Student: The target is a transcriptional regulator from Paracoccaceae.

Target sequence: MSDYERMVQQFMAALVARAGGVDATVALIGARLGAEPSKGSISKRLAGQLSWPIEEVWALEDALGDAPVSRWRGRALPEEGAKVNLLQALGASSRETGEAQGAVMEMIAGEGSKERALKELAEAKEAIEALIGQVEGSRRG

Starting binder: SDEELDKEFDQLIAGKKKYAEGYIDFMIKGIEGDKDPKASPSFIKANQNFQNLNEKFRKFMKRVDEIEEEE

The two are predicted to dock like this:
Amino acid sequence: MSDYERMVQQFMAALVARAGGVDATVALIGARLGAEPSKGSISKRLAGQLSWPIEEVWALEDALGDAPVSRWRGRALPEEGAKVNLLQALGASSRETGEAQGAVMEMIAGEGSKERALKELAEAKEAIEALIGQVEGSRRG
Amino acid sequence: SDEELDKEFDQLIAGKKKYAEGYIDFMIKGIEGDKDPKASPSFIKANQNFQNLNEKFRKFMKRVDEIEEEE
Repeated sequence: MSDYERMVQQFMAALVARAGGVDATVALIGARLGAEPSKGSISKRLAGQLSWPIEEVWALEDALGDAPVSRWRGRALPEEGAKVNLLQALGASSRETGEAQGAVMEMIAGEGSKERALKELAEAKEAIEALIGQVEGSRRG
Repeated sequence: SDEELDKEFDQLIAGKKKYAEGYIDFMIKGIEGDKDPKASPSFIKANQNFQNLNEKFRKFMKRVDEIEEEE
């Protein structure tokens, strides 16, 4: 199974769960496409035995008002994907630097350990290095 | 706006690239080498600079969240 198939499988499994299961998914897709897929075909796609047709992906995304497969593909496009990757790296950097600041303050207050502060500071440094790497990669294009 | 966000992002990256690793490295050395880093003036200053960078970054992420909610 390719990485693309694995990602589509994961996103569609989540959408089917949000829809309420196989019966609901068949109804929602049928309403959008004008013909219901069989319950057996949906079960096989969930089991990884059949690939998802693009029209069924779009139909379920439209029916639920949430498009994780389409957004994931958009992130792979050069310009849009680079912007999403930078924002994700910023989020990780923000989270790790906040944790490091908290750990240092706990150490100063006598409520935390030097070992935890050192660990969190190293993690924050790694997150910052990853963010800088994303920026440099994005700007080369 | 995307243009305003890009300008603020560039300023944050310049700050993080220039200073953030330096402050973190300095604080790590202070913790490893000092029995009481909270009494060290240089550690206190590095921690203050680290806090200031974290505050700028936190404000940026809040602005990102506000822009996404408006869309």

All structures and binding outcomes here are computed predictions, and none comes from an assay.

What happens in the first step, F9L in the binder's first helix?

Tutor: It is predicted to be harmless, with no real gain. Phe9 rests against the target's Leu90 and Val135, whereas leucine meets Leu86 instead. One hydrophobic contact seems to substitute for another. The starting design remains the template, our best design so far.

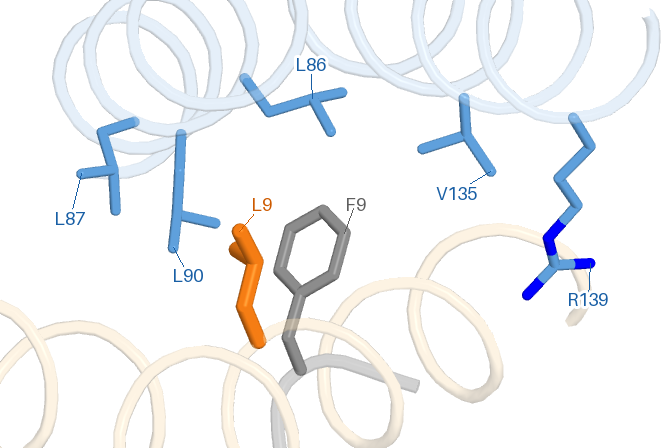
F9L is shown near target Leu86, Leu90 and Val135, with the old side chain gray, the new one orange and target residues blue. Here and below, any dashes link polar atoms that lie close in one sampled model; the text counts only contacts that most of the models share.

Student: What about A20V in the first helix with D34N in the loop?

Tutor: The predicted effect is neutral. Ala20 only grazes the target's Ile128, while valine settles against both Ile128 and Lys125. However, binder Ile24 loses target Ala124, perhaps offsetting that gain. Asn34 keeps the backbone hydrogen bond Asp34 makes to target Lys114. Neither change is kept.

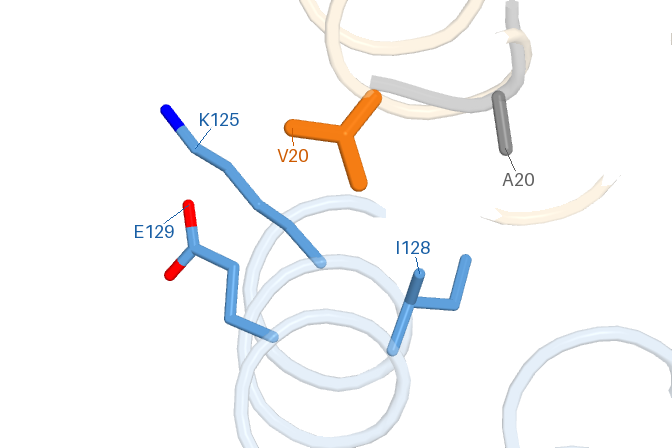
A20V is shown with target Lys125, Ile128 and Glu129.

Student: And F9Y together with K38Y in the loop?

Tutor: This pair is predicted to impair binding severely. In the template, Phe9 touches the target's Leu90 and Val135, and Lys38 lies against its Ile108. The variant has no reliable placement on the target, so its contacts cannot explain the result or single out either tyrosine. The template stays.

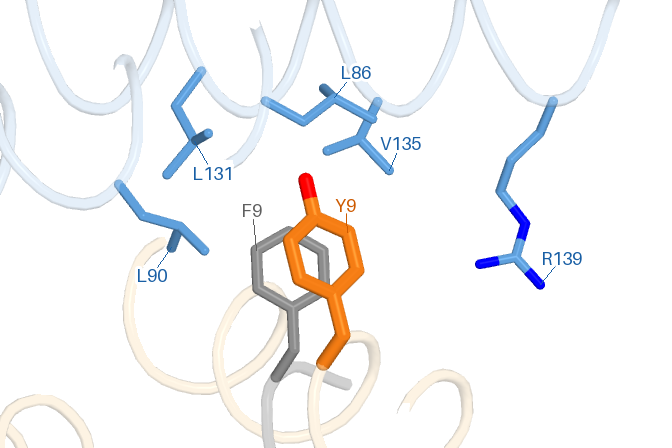
F9Y is shown with target residues including Leu86, Leu90 and Val135.

Student: How does K16W in the first helix fare with Q51S in the second?

Tutor: Predicted binding is about the same. Lys16 lies along the target's Ile128 and Leu131; tryptophan keeps Ile128 but trades Leu131 for Thr97. The short Ser51 hardly reaches target Gln101, which Gln51 leans on. The pair is tolerated but not adopted.

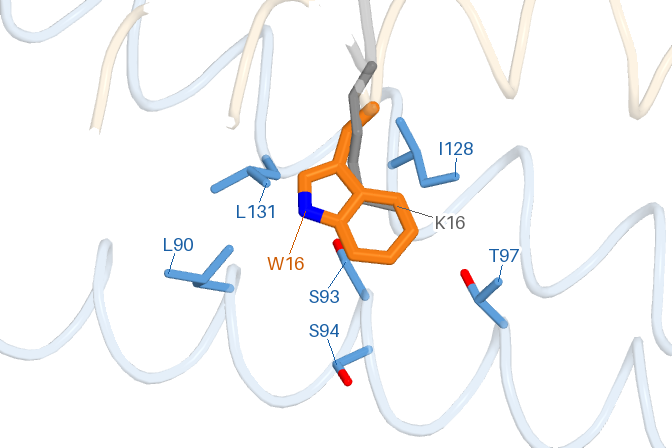
K16W is shown with target residues including Thr97, Ile128 and Leu131.

Student: What does N47F do in the second helix?

Tutor: It is predicted to improve binding. Asn47 only brushes the target's Val104, Met105 and Ile108, whereas phenylalanine sits firmly against them and Gln101. A broad nonpolar ring probably covers this greasy patch better than a small polar amide. In the binder's loop, Lys35 also gains a backbone hydrogen bond to target Lys114, and Pro37 comes to rest against that lysine. This becomes the template.

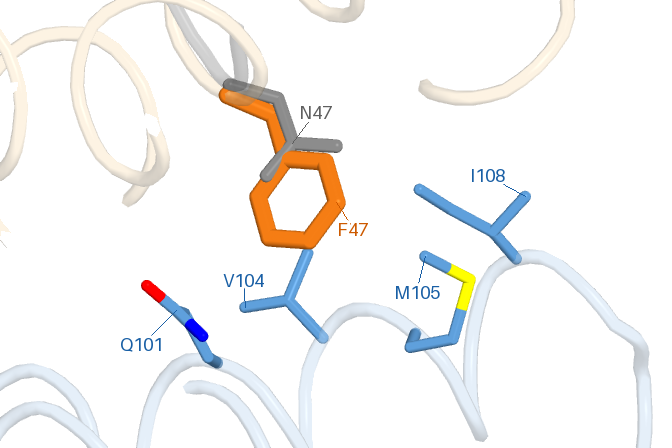
N47F is shown with target Gln101, Val104, Met105 and Ile108.

Student: Next, Y23F in the first helix and F57V in the second?

Tutor: The predicted effect is positive, though the contacts do not explain why. Position 23 has no lasting contact with the target as either residue, and Val57 touches target Leu90 just as Phe57 does. Neither change can be credited alone, and both enter the template.

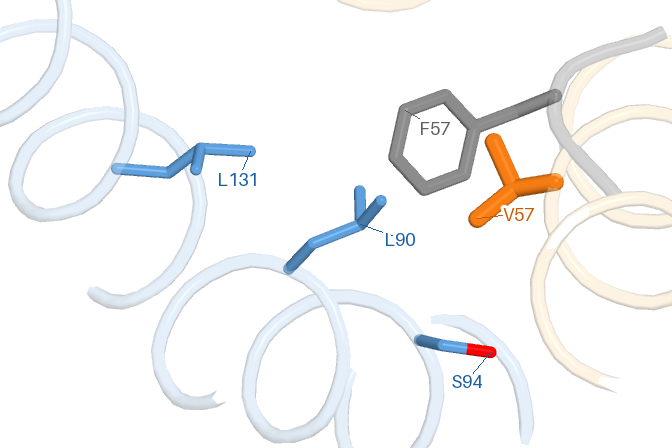
F57V is shown with target Leu90, Ser94 and Leu131.

Student: What about F50A, in the second helix?

Tutor: That is predicted to be harmful. Phe50 spreads across the target's Thr97, Ala100 and Gln101, while alanine scarcely reaches Gln101. The binder's first helix also rearranges its contacts: Tyr19 gains target Thr97, but Lys17 loses its salt bridge to target Glu136. A methyl group probably leaves too much surface uncovered, so Phe50 stays.

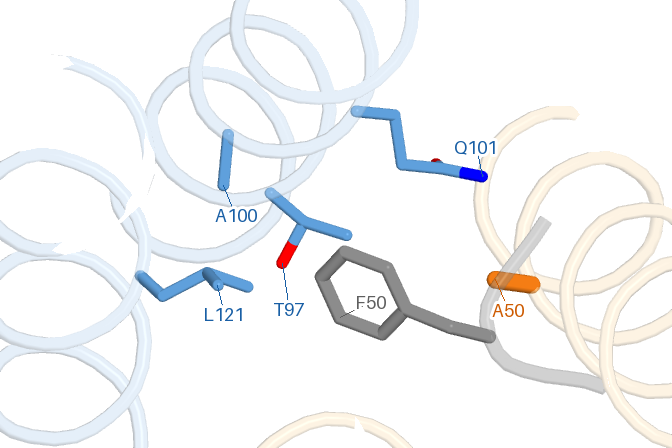
F50A is shown with target Thr97, Ala100, Gln101 and Leu121.

Student: And F9L combined with I13T, both in the first helix?

Tutor: Together they are predicted to impair binding. Leu9 meets the target's Leu87 instead of Leu90 and Val135. Thr13 keeps isoleucine's partners, target Leu131 and Val135, while binder Lys16 loses Leu131 and its hydrogen bond to target Ser93. Since F9L alone was neutral on an earlier template, I suspect threonine's hydroxyl suits these nonpolar neighbors poorly, but I13T is not isolated. Both are dropped.

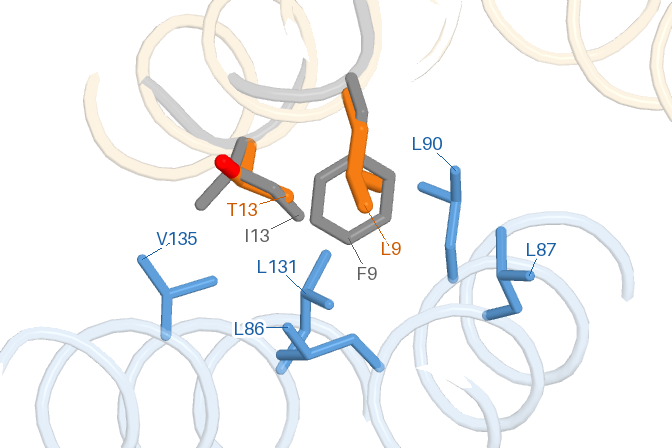
F9L and I13T are shown with target residues including Leu87, Leu90, Leu131 and Val135, with the old binder overlaid on the new pose.

Student: What follows from K17L, further along that helix?

Tutor: Little changes in predicted binding. Lys17 touches the target's Ile132 and forms a salt bridge with Glu136; leucine gives up both and contacts Leu131. Other contacts shift too, with binder Glu21 gaining target Lys125 and Glu129, and binder Phe9 losing target Val135. The salt bridge appears replaceable, but the template keeps Lys17.

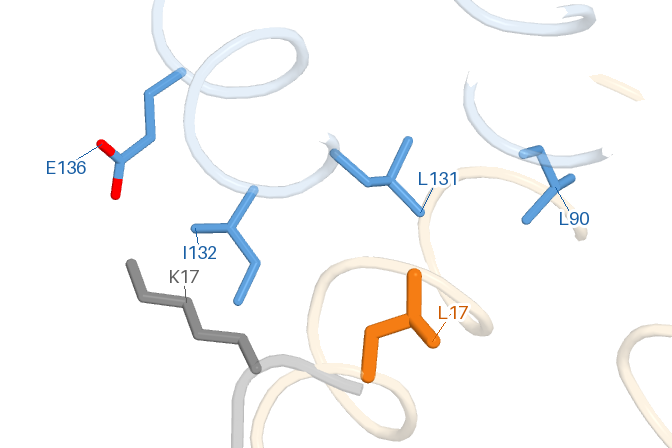
K17L is shown with target Leu90, Leu131, Ile132 and Glu136.

Student: What does F9W do?

Tutor: Its predicted effect is negative. Tryptophan keeps the target's Leu90 and adds Leu86 and Leu87, but lets go of Val135. The larger ring may sit awkwardly where phenylalanine and leucine fit, so touching more residues need not help. Phe9 remains.

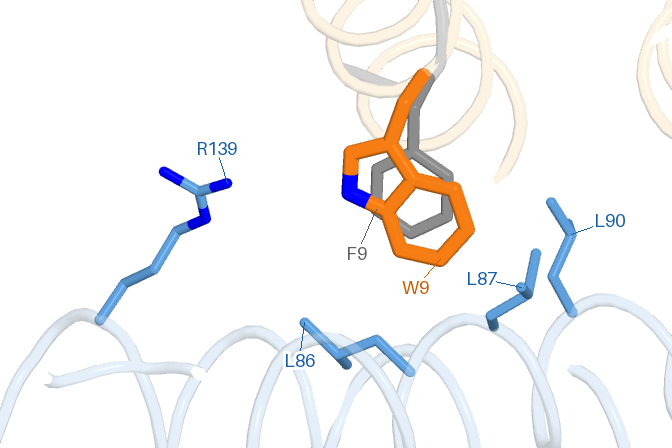
F9W is shown with target Leu86, Leu87, Leu90 and Arg139, with the old binder overlaid on the new pose.

Student: How about F50Q with M61L, both in the second helix?

Tutor: The combination is predicted to be harmful. Gln50 still touches the target's Thr97 and Gln101, and adds a hydrogen bond to Thr97, but loses Ala100. Leu61 meets target Leu87, whereas methionine meets Leu90. Binder Lys17 also loses its salt bridge. Removing the ring may be the cost, as with F50A, although M61L could contribute. The template is unchanged.

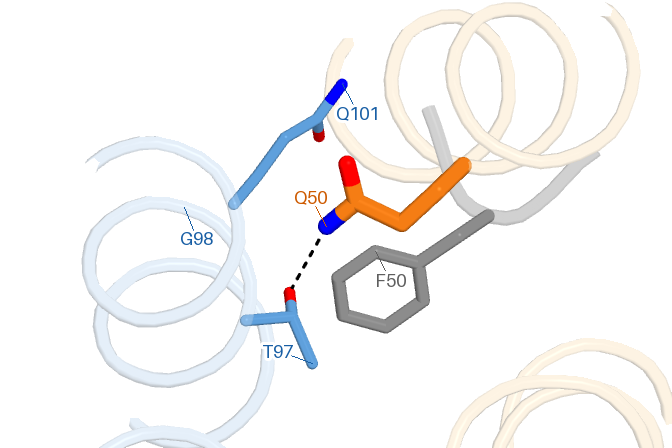
F50Q is shown with target Thr97, Gly98 and Gln101, with the old binder overlaid on the new pose.

Student: And I31L, late in the first helix, with K35E in the loop?

Tutor: This step is predicted to impair binding. Leu31 retains the target's Met107 and Leu118 but exchanges Lys114 for Ala117. Glu35 hardly touches Lys114, despite the opposite charges, and the backbone hydrogen bonds from binder positions 34 and 35 to that lysine disappear. The loop seems to lose its anchor, though either change could be responsible. Neither is carried forward.

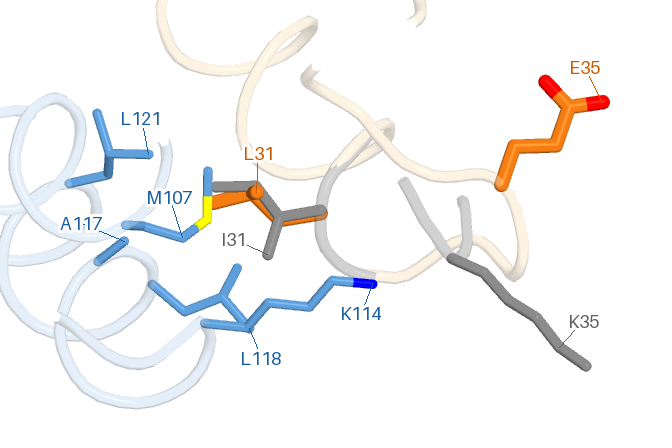
I31L and K35E are shown with target residues including Met107, Lys114, Ala117 and Leu118.

Student: What happens with K16Q?

Tutor: It is predicted to be helpful. In this template, Lys16 contacts the target's Leu90 and Leu131 and hydrogen-bonds to Ser93, while glutamine only skims Ser93, Ile128 and Ile132. Binder Glu21 gains contact with target Glu129. These contacts do not explain the improvement. Removing a charge beside nonpolar residues might help, but uncharged tryptophan brought no gain when paired with Q51S. Gln16 joins the template.

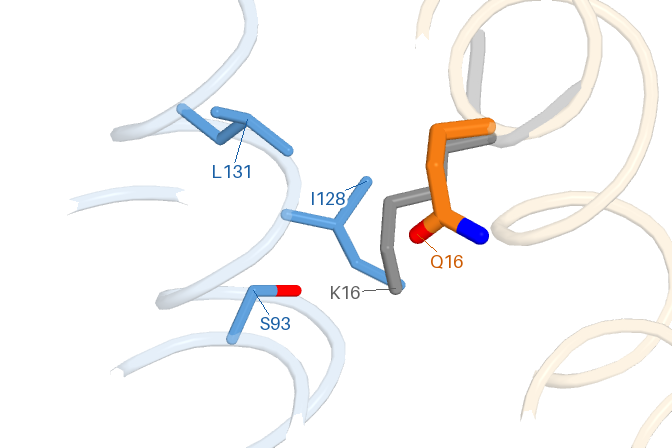
K16Q is shown with target Ser93, Ile128 and Leu131, with the old binder overlaid on the new pose.

Student: What about F47I?

Tutor: The predicted effect is strongly negative. Isoleucine holds on to the target's Val104 and Met105 but loses Gln101 and Ile108. Binder Phe43 picks up Ile108 while losing target Met107. Taken with the asparagine result, this suggests that position 47 needs the reach of a flat ring as well as hydrophobicity. Phe47 stays.

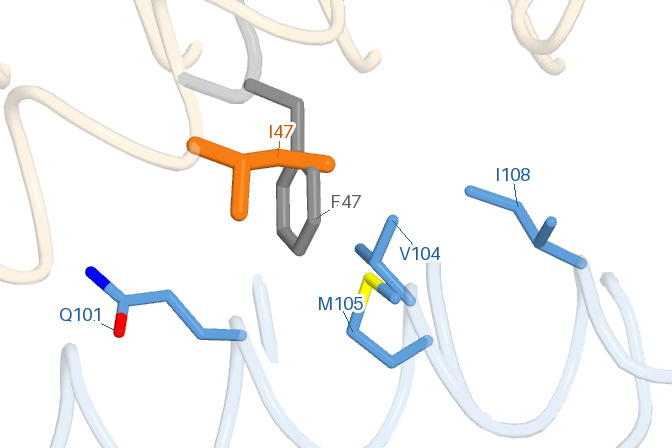
F47I is shown with target Gln101, Val104, Met105 and Ile108.

Student: And E21K, in the first helix?

Tutor: It is predicted to be harmless, but no better. Glu21 touches the target's Lys125 and Glu129, placing like charges close together. Lysine removes that repulsion and still touches Glu129, but forms no salt bridge and loses Lys125. The effects may cancel, and the template keeps Glu21.

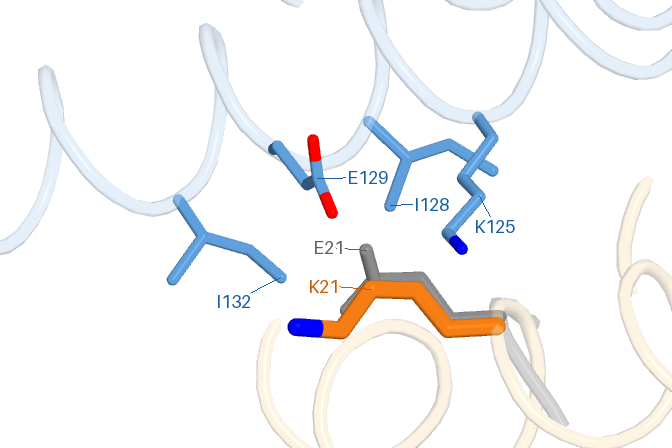
E21K is shown with target Lys125, Ile128, Glu129 and Ile132.

Student: How does F50A fare alongside Q51S?

Tutor: The pair is predicted to impair binding. Ala50 only grazes the target's Thr97 and Gln101 and loses Ala100, while Ser51 replaces glutamine's close contact with Gln101 by a hydrogen bond. Binder Lys17 again loses its salt bridge. Because F50A alone was also unfavorable, the missing ring is the likely cause. Both changes are discarded.

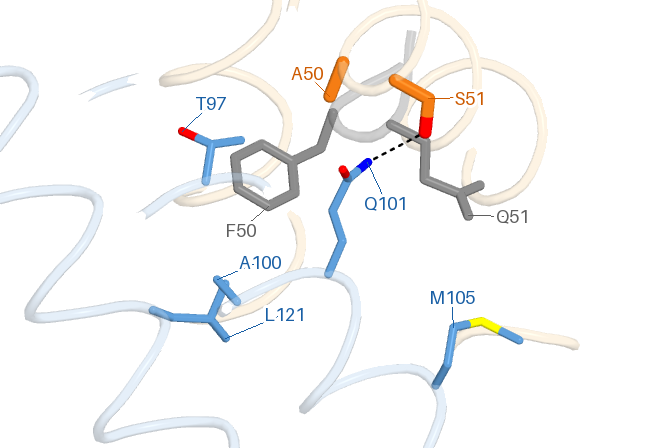
F50A and Q51S are shown with target residues including Thr97, Ala100 and Gln101.

Student: Which design comes out best overall?

Tutor: The template carrying K16Q, Y23F, N47F and F57V. It is predicted to bind far better than the start, and its modelled interface is confident.

Final binder: SDEELDKEFDQLIAGQKKYAEGFIDFMIKGIEGDKDPKASPSFIKAFQNFQNLNEKVRKFMKRVDEIEEEE

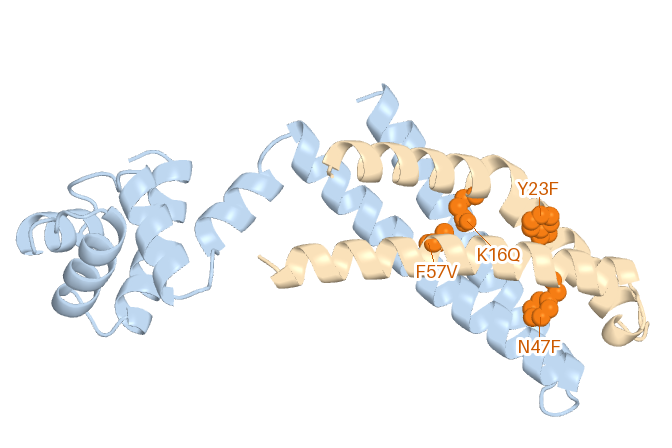
The whole final complex shows the target in pale blue and the binder in pale orange, with side chains that differ from the start as orange spheres.

Student: So what does this target want from a binder?

Tutor: The predictions favor broad nonpolar coverage of its helices. The clearest preferences are phenylalanine at binder position 47, over target Gln101, Val104, Met105 and Ile108, and at 50, over target Thr97, Ala100 and Gln101. Position 9 suits phenylalanine or leucine near target Leu86 and Leu90, and binder Val57, Phe60 and Met61 also gather around Leu90. Binder Ile13 covers target Leu131 and Val135, while binder Ile24, Met27, Ile28 and Ile31 line the surface around target Leu118 and Leu121, though none of these is tested alone.

Among polar features, the favored design has glutamine at 16, a loop backbone hydrogen bond to target Lys114, and binder Asn54 hydrogen-bonding to target Thr97 and Gln101. Binder Asp6, Lys17 and Asp25 form salt bridges with target Lys83, Glu136 and Lys125, respectively, although the charges at 17 and 21 appear negotiable.

The predictions argue against smaller side chains at 47 or 50, against tryptophan at 9, and against the pairs F9Y with K38Y, F9L with I13T, and I31L with K35E.